The target was ribonuclease M5 1 from Ligilactobacillus salivarius, and the binder was a nanobody (VHH). The site was a largely helical surface on which a run of acidic side chains bordered a hydrophobic patch. Every structure and binding outcome reported here was computed, and none was measured.

Target sequence: MKIKEVIVVEGKDDTKRIQMAVNADTLETRGSAISDETLDQIEDLYDKRGVIVFTDPDFSGEKIRKIITEAIPGVKHAFLTKHDAAPSHKGSLGVEHASPEAIREALAHLYTEVPDGEPLISREDLAVAGLTSGPQAKEYRRRLGEYLRIGYTNGKQLYKRLKLFQITPDEFKKALEYIKNEDNY

Starting nanobody: QGQLVESGGGLVQPGGSLRLSCADAGDNIGLYSVAWYRQAPGKERELVARIFRIGGITYADFVKGRFTISRDNAKSTLYLQMNSLKPEDTAMYYCARKSAEVPGFPYWGQGTRVTVSA

Modelled complex:
Amino acid sequence: MKIKEVIVVEGKDDTKRIQMAVNADTLETRGSAISDETLDQIEDLYDKRGVIVFTDPDFSGEKIRKIITEAIPGVKHAFLTKHDAAPSHKGSLGVEHASPEAIREALAHLYTEVPDGEPLISREDLAVAGLTSGPQAKEYRRRLGEYLRIGYTNGKQLYKRLKLFQITPDEFKKALEYIKNEDNY
Amino acid sequence: QGQLVESGGGLVQPGGSLRLSCADAGDNIGLYSVAWYRQAPGKERELVARIFRIGGITYADFVKGRFTISRDNAKSTLYLQMNSLKPEDTAMYYCARKSAEVPGFPYWGQGTRVTVSA
């Protein structure tokens, strides 16, 4: 599987893991702080090849994703679940822990932000679905984020992410049917 | 290419406002990424705000909503609206522009001085 776009990752271990899964070039950031020089390089690569942001599904990785997106709103996004990014032993979440299959699946489901889009899924829709309160809400949000490949979020951030990536009511309904069927888990 | 010329600096009291301008005689403000940098005495030059070629905008963390970068392509002018100024904002302010030929910001103005003191 050959990827045209340059994949922005956090470090060299992420690069190694991605290159086990796909034929791609990467650009590595420097920790949670992204330099102006790196943003400059990302802008140039965006013009020439396109850019995919594929950072860890944690606070640091989401901060880097936000900074890059503010600079270059047209970048594409790949997301791993926290489960797929989990280390086999002690350690932090990371793309470097994901299986080649999980990486290929994330790269098959790319998002581009639509910052001015109207919400397609209301806050009431989330509440009726049991995603905001109740004993199962946290688990349902986890399953939903995994199914839709939009990353794990708390209830407040889930609304923002569904809006940002323009998840349709039909996609949302289909996802709810899947995640609430305990036979799938 | 053209020359970048900053203006609008001056002496202002804390809490005051200034609007910096940067004119580009080469009419390239709308074609490339543009930025404001600043340098206080004895410190390294640091990014204040940037407009990316495709329209994205970033600000340094210390700006905290006090400054607004903008450009007017018809006038070939970059602006920095600076509100709620603090003594820490005292610096020489430079505009900078990218080019197609080399990485980084090869074009810089001579700067305009901003002094914030009681």
């Amino acid at each position: 599987m050959k990827i045209k776009e340059v994949i922005v990752v956090e470090g060299k271990d992420d690069t190694k893991r991605i290159q086990m899964a796909v034929n791609a070039d990467t650009l590595e950031t420097r920790g949670s702080a992204i330099s102006d020089e790196t943003l400059d390089q990302i802008e140039d690569l965006y013009d020439k090849r396109g850019v995919i942001v594929f950072t860890d599904p944690d606070f640091s990785g989401e901060k880097i994703r936000k900074i890059i997106t503010e600079a270059i709103p047209g970048v594409k996004h790949a997301f791993l679940t926290k489960h797929d990014a989990a280390p086999s032993h002690k350690g932090s979440l990371g793309v470097e822990h994901a299986s080649p299959e999980a990486i290929r699946e994330a790269l098959a489901h790319l998002y581009t932000e639509v910052p001015d889009g109207e919400p397609l899924i209301s806050r009431e829709d989330l509440a009726v679905a049991g995603l905001t309160s109740g004993p199962q809400a946290k688990e349902y949000r986890r399953r939903l984020g995994e199914y839709l490949r939009i990353g794990y979020t708390n209830g407040k951030q889930l609304y923002k992410r569904l809006k940002l990536f323009q998840i349709t009511p039909d996609e949302f309904k289909k996802a709810l049917e899947y995640i609430k069927n305990e036979d799938n888990y | 290419q053209g020359q970048l010329v900053e203006s609008g600096g001056g002496l202002v009291q804390p809490g005051g406002s200034l609007r910096l301008s940067c004119a580009d005689a080469g009419d390239n403000i709308g074609l490339y990424s543009v930025a404001w940098y600043r340098q206080a005495p004895g410190k390294e030059r640091e990014l204040v705000a940037r407009i990316f070629r495709i329209g994205g905008i970033t600000y340094a963390d210390f700006v905290k909503g006090r400054f607004t970068i903008s450009r007017d392509n018809a006038k070939s002018t970059l602006y920095l609206q600076m509100n709620s100024l603090k003594p820490e904002d005292t610096a020489m302010y430079y505009c900078a522009r990218k080019s197609a030929e080399v990485p980084g910001f090869p074009y810089w103005g001579q700067g305009t001085r901003v002094t914030v003191s009681a």

Residues were numbered sequentially along each chain, not by an antibody scheme. In the starting model, binder Arg50 and Arg53 in CDR2 and Lys98 in CDR3 formed salt bridges across target Asp36, Asp40, Glu43, Asp44 and Asp47. Also in CDR2, Phe52 lay against target Leu39, Glu43 and Ala71, Ile54 against target Tyr46, Ile72 and Pro73, and Thr58 against target Ala71. Each variant was built on and compared with the best design so far, termed the working design.

For the p.Arg50Tyr/p.Ile57Trp variant, predicted affinity fell relative to the working design. Binder Arg50 had formed salt bridges with target Asp36, Asp40 and Glu43, and binder Ile57 had shared a backbone hydrogen bond with target Glu70. The variant could not be placed reliably on the target, and either lost charge or added bulk could have been responsible.

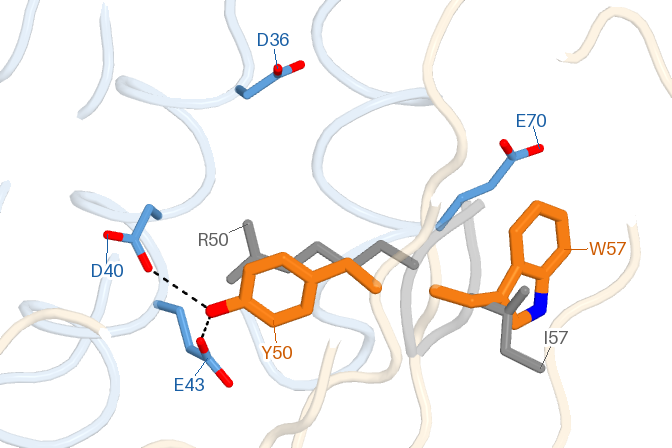
The p.Arg50Tyr/p.Ile57Trp mutations, with old side chains in gray, new ones in orange, and target Asp36, Asp40, Glu43 and Glu70 in blue. These views use one predicted model apiece and draw its polar contacts as dashes; the description keeps to bonds found in a majority of the models.

With p.Phe52Tyr in place, the binder roughly matched the working design in predicted binding. The ring still met target Glu43 and Ala71 but exchanged Leu39 for Ile72, while binder Ser33 in CDR1 gained a hydrogen bond to target Glu43. The added hydroxyl appeared tolerable without offering a net benefit, and it was not retained.

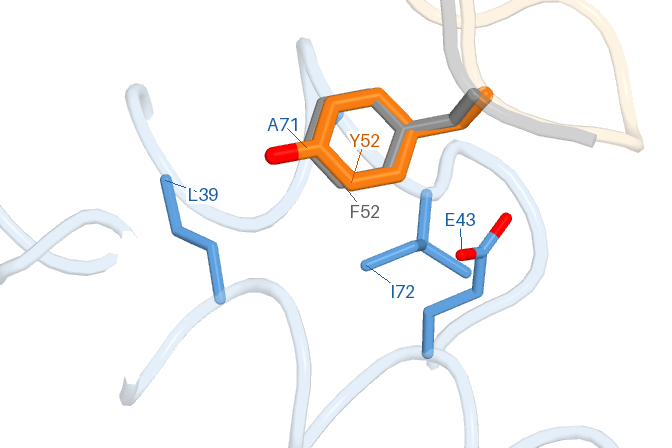
The p.Phe52Tyr mutation with target Leu39, Glu43, Ala71 and Ile72.

Variant p.Arg50Tyr was modelled as a compromised binder. No dependable binding mode replaced the one in which the arginine met target Asp36, Asp40 and Glu43. Tyrosine can donate a hydrogen bond but cannot offset clustered carboxylates, so the loss of charge probably explained why this mutation was harmful on its own.

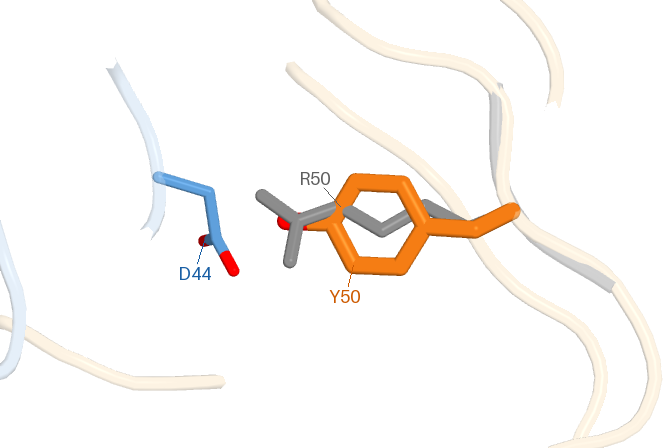
The p.Arg50Tyr mutation with target Asp44, the previous binder overlaid on the new pose.

Predicted affinity following p.Ile54His was essentially unchanged. The histidine kept contact with target Tyr46 and left Ile72 and Pro73 to touch and hydrogen-bond Asp47. Binder Arg53 also settled against target Asp47, and binder Gly56 gained a backbone hydrogen bond with target Ala71. These gains were apparently offset as binder Ile57, Thr58 and Lys98 lost their respective links to target Glu70, Ala71 and Glu43. The working design kept Ile54.

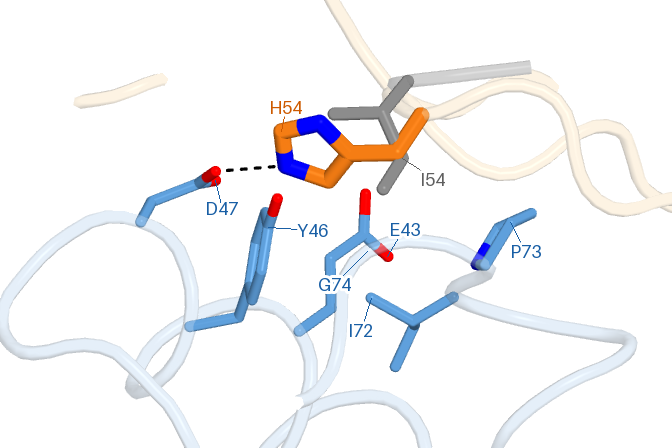
The p.Ile54His mutation with target Tyr46, Asp47, Ile72 and Pro73.

With p.Phe52Trp/p.Gly56Leu, the binder was predicted to grip the target less well. Binder Phe52 had rested on target Leu39, Glu43 and Ala71, whereas Gly56, also in CDR2, had only grazed target Glu70, Ala71 and Pro73. Both mutations added bulk, but the resulting complex was too uncertain to attribute the decline to either.

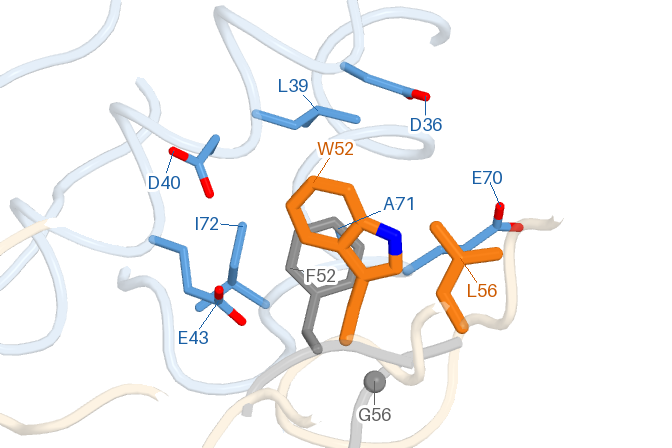
The p.Phe52Trp/p.Gly56Leu mutations with target Leu39, Asp40, Glu43, Glu70 and Ala71.

For the p.Arg53Leu variant, computed affinity dropped. Binder Arg53 had supplied a salt bridge to target Asp47 and a hydrogen bond from its backbone to target Glu43. The new contacts could not be assigned with confidence, but a shorter, uncharged side chain plausibly suited this acidic surface poorly.

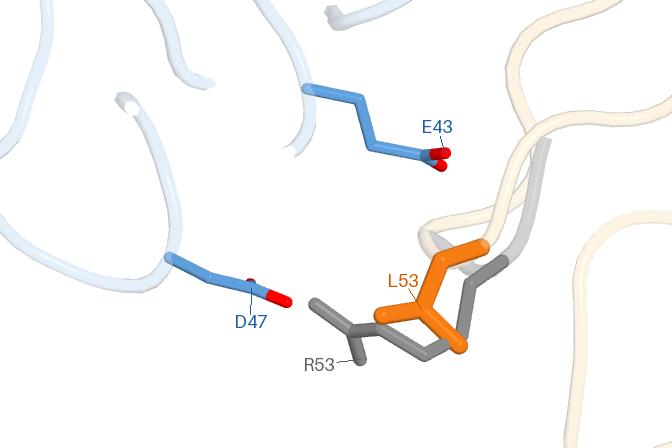
The p.Arg53Leu mutation with target Glu43 and Asp47, the previous binder overlaid on the new pose.

With p.Gly56Leu/p.Thr58Ser in place, the binder underperformed the working design in the predictions. The leucine enlarged a position that had only skimmed the target, and the serine removed a methyl group from a residue that had leaned on target Ala71. No trustworthy pose emerged, and the two effects could not be separated.

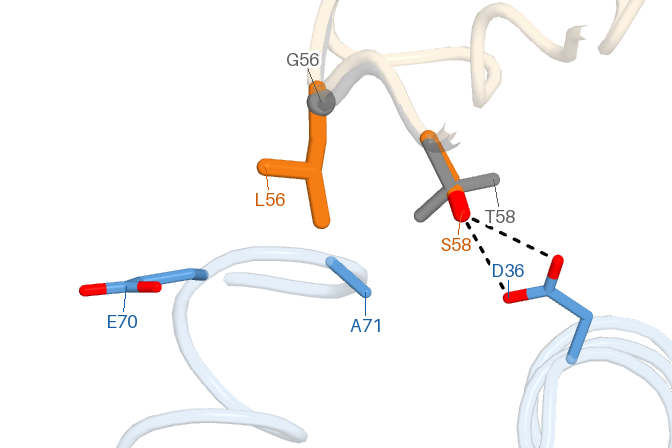
The p.Gly56Leu/p.Thr58Ser mutations with target Asp36, Glu70 and Ala71, the previous binder overlaid on the new pose.

Variant p.Phe52Trp/p.Ala100Gly behaved in the model as a slightly improved binder and became the working design. The larger indole retained target Leu39, Glu43 and Ala71 and reached Asp40, although binder Thr58 left target Ala71 and binder Lys98 lost its salt bridge to target Glu43. Position 100, in CDR3, made no consistent target contact before or after. Broader aromatic packing was a possible cause, but so was a change in CDR3 flexibility.

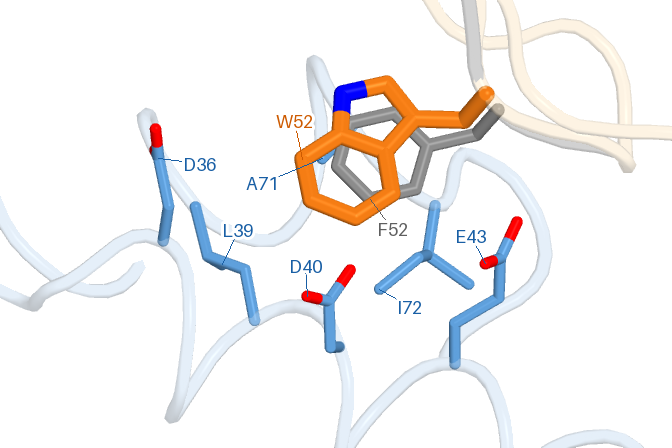
The p.Phe52Trp mutation with target Leu39, Asp40, Glu43 and Ala71.

Predicted affinity following p.Arg53Pro/p.Gly56Leu was far lower, and the binding orientation was uncertain. Proline lacks both the charge that had paired binder Arg53 with target Asp47 and a backbone amide hydrogen, and it restricts loop geometry. The leucine at lightly contacting position 56 could, however, also have caused the loss.

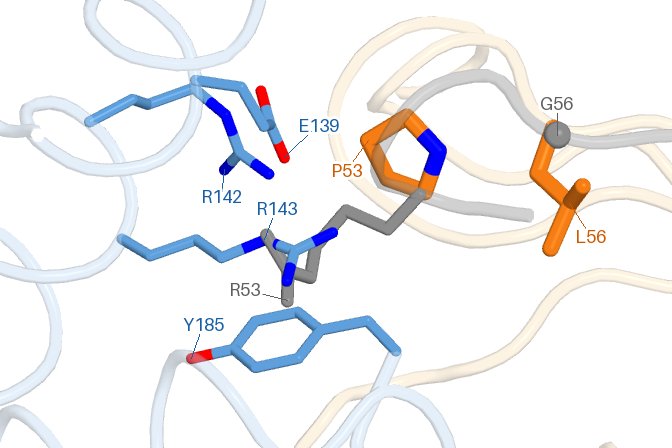
The p.Arg53Pro/p.Gly56Leu mutations with target Glu139, Arg142, Arg143 and Tyr185, the previous binder overlaid on the new pose.

With p.Gly56Leu alone, the binder was predicted to hold the target far more weakly. The glycine had brushed target Glu70, Ala71 and Pro73, and the leucine variant gave no credible complex. This suggested that CDR2, as it then sat on the target, could not accommodate the larger residue.

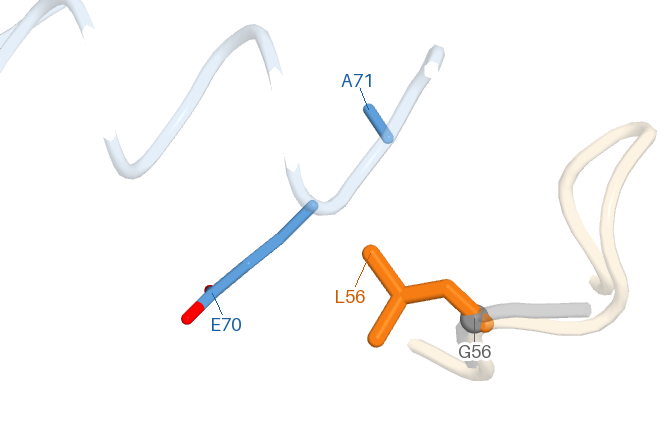
The p.Gly56Leu mutation with target Glu70 and Ala71, the previous binder overlaid on the new pose.

For the p.Arg50Val/p.Gly56Leu variant, modelled affinity fell sharply, again without a reliable pose. Valine could not reproduce the salt bridges from binder Arg50 to target Asp40 and Glu43. Because the leucine alone had already caused a large decline, the cost of the valine remained unresolved.

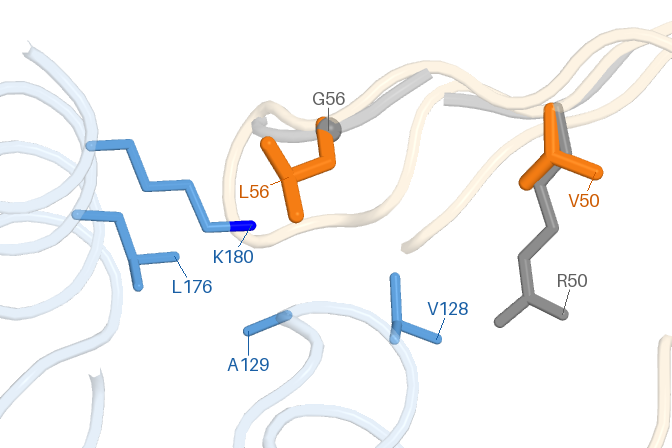
The p.Arg50Val/p.Gly56Leu mutations with target Val128, Ala129, Leu176 and Lys180, the previous binder overlaid on the new pose.

With p.Ile54Gly in place, the binder slightly outperformed the working design in predicted binding and replaced it. Side-chain packing against target Tyr46 and Ile72 gave way to a backbone hydrogen bond with target Ala71, and the pose shifted. Binder Ser33 gained a hydrogen bond to target Glu43, and binder Trp52 exchanged target Glu43 for Asp36. Binder Arg53 met target Tyr46 but lost its backbone bond to Glu43, as binder Ile57 did with target Glu70. Removing the branched side chain probably let the loop backbone approach the target more closely.

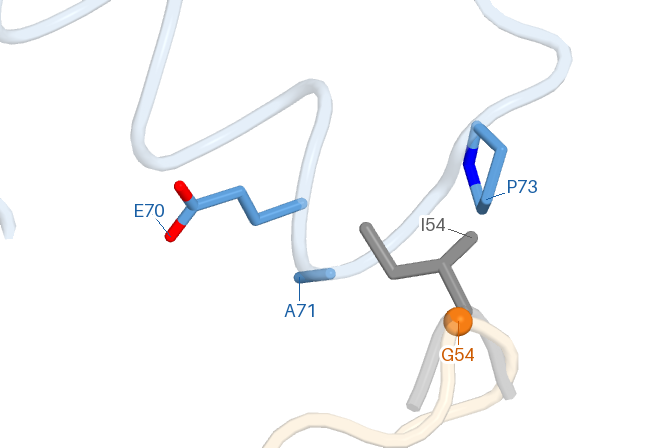
The p.Ile54Gly mutation with target Glu70, Ala71 and Pro73, the previous binder overlaid on the new pose.

Variant p.Gly100Tyr was predicted to be a poorer binder. Like the glycine, the tyrosine made only marginal contact with target Asp47, and binder Lys98 no longer lay against target Glu43. The ring brought no new packing, though these small differences did not fully explain the decline.

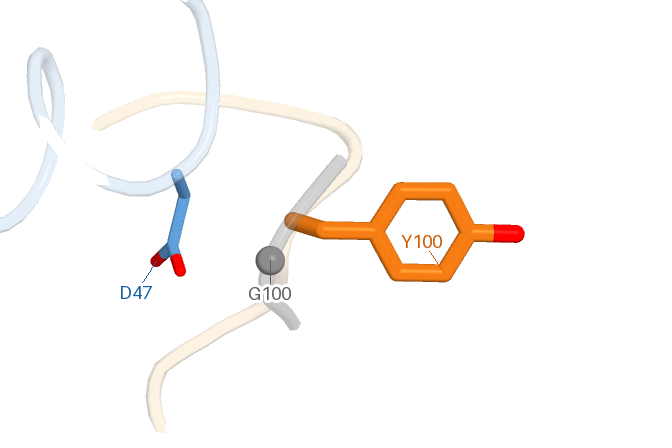
The p.Gly100Tyr mutation with target Asp47.

Computed affinity following p.Gly56Leu on the Gly54 background turned out far higher, and this variant became the working design. Where the glycine had scarcely reached target Glu70, the leucine packed against Glu70 and Ala71. Binder Trp52 and Arg53 both gained packing on target Glu43, which binder Lys98 relinquished, and Arg53 also reached target Ile72. The earlier, strongly harmful test of this single mutation differed only in carrying Ile54, so the shift that accompanied Gly54 had probably made room for the leucine.

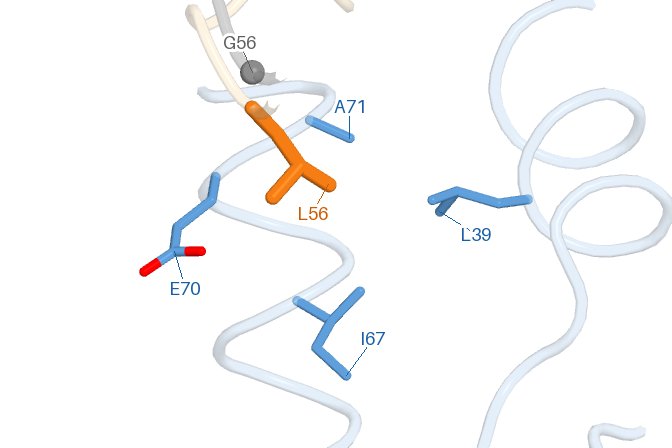
The p.Gly56Leu mutation with target Leu39, Ile67, Glu70 and Ala71.

With p.Arg53Asn, the binder's predicted grip was far worse. The arginine had lain along target Glu43, Tyr46 and Ile72 while forming salt bridges with Glu43 and Asp47. The short, neutral asparagine made only glancing contact with target Glu43, Ala71 and Pro73, and binder Ser33 lost its hydrogen bond to target Glu43. Both length and charge therefore appeared to matter.

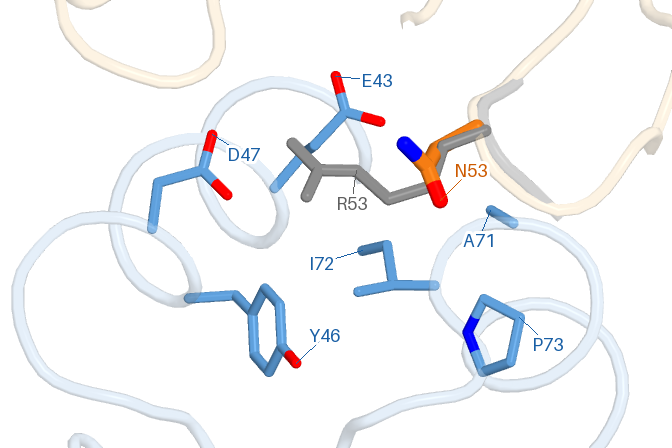
The p.Arg53Asn mutation with target Glu43, Tyr46, Asp47 and Ile72.

For the p.Gly100Arg variant, predicted affinity stayed about level. The arginine rested against target Asp47, which the glycine had hardly touched, and binder Leu56 gained a backbone hydrogen bond with target Glu70. The new charge formed no salt bridge, perhaps explaining the lack of benefit, and the mutation was not retained.

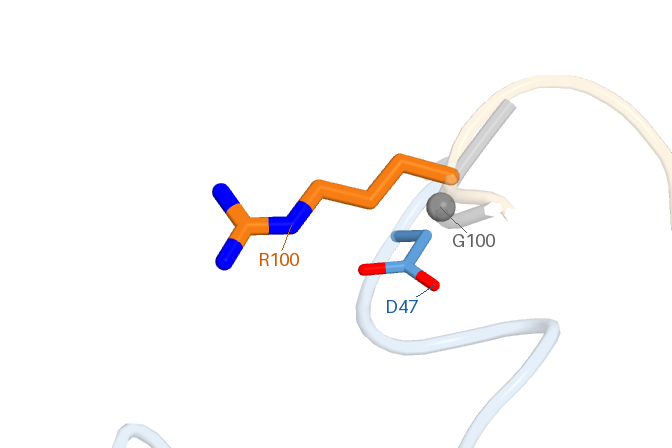
The p.Gly100Arg mutation with target Asp47.

The best design overall carried p.Phe52Trp/p.Ile54Gly/p.Gly56Leu/p.Ala100Gly. It was predicted to bind far better than the starting nanobody, and its interface was modelled with confidence.

Final sequence: QGQLVESGGGLVQPGGSLRLSCADAGDNIGLYSVAWYRQAPGKERELVARIWRGGLITYADFVKGRFTISRDNAKSTLYLQMNSLKPEDTAMYYCARKSGEVPGFPYWGQGTRVTVSA

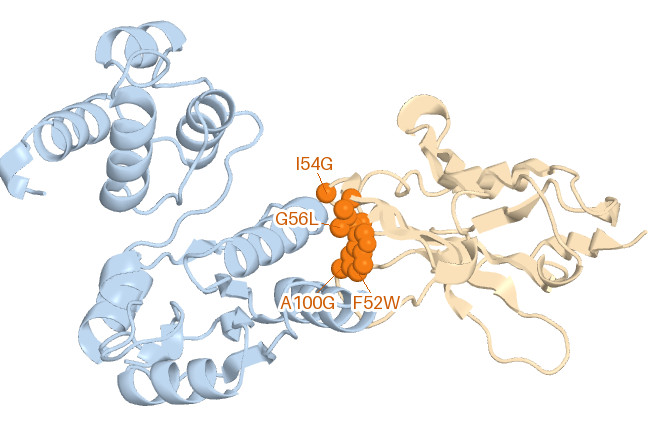
The final complex, with the target in pale blue, the binder in pale orange and side chains that differ from the start as orange spheres.

Taken together, the predictions favored a CDR2-centered interface that met the target's acidic residues with long, positively charged side chains. Binder Arg50 paired with target Asp40 and Glu43, binder Arg53 with target Glu43 and Asp47, and binder Lys98 with target Asp40 and Asp44. Binder Ser33 added a hydrogen bond to target Glu43, and binder Pro103 and Gly104 engaged target Asp44, although these residues, like Lys98, were never varied.

Around target Ala71, the predictions favored an aromatic residue at binder position 52, glycine at 54 for a backbone hydrogen bond, and leucine at 56 for packing. They disfavored the neutral replacements tried for binder Arg50 and Arg53, tyrosine at 100, and leucine at 56 while Ile54 remained. The bulky residue at 56 improved predicted binding only once the side chain at 54 had been removed, so the two positions were best chosen together.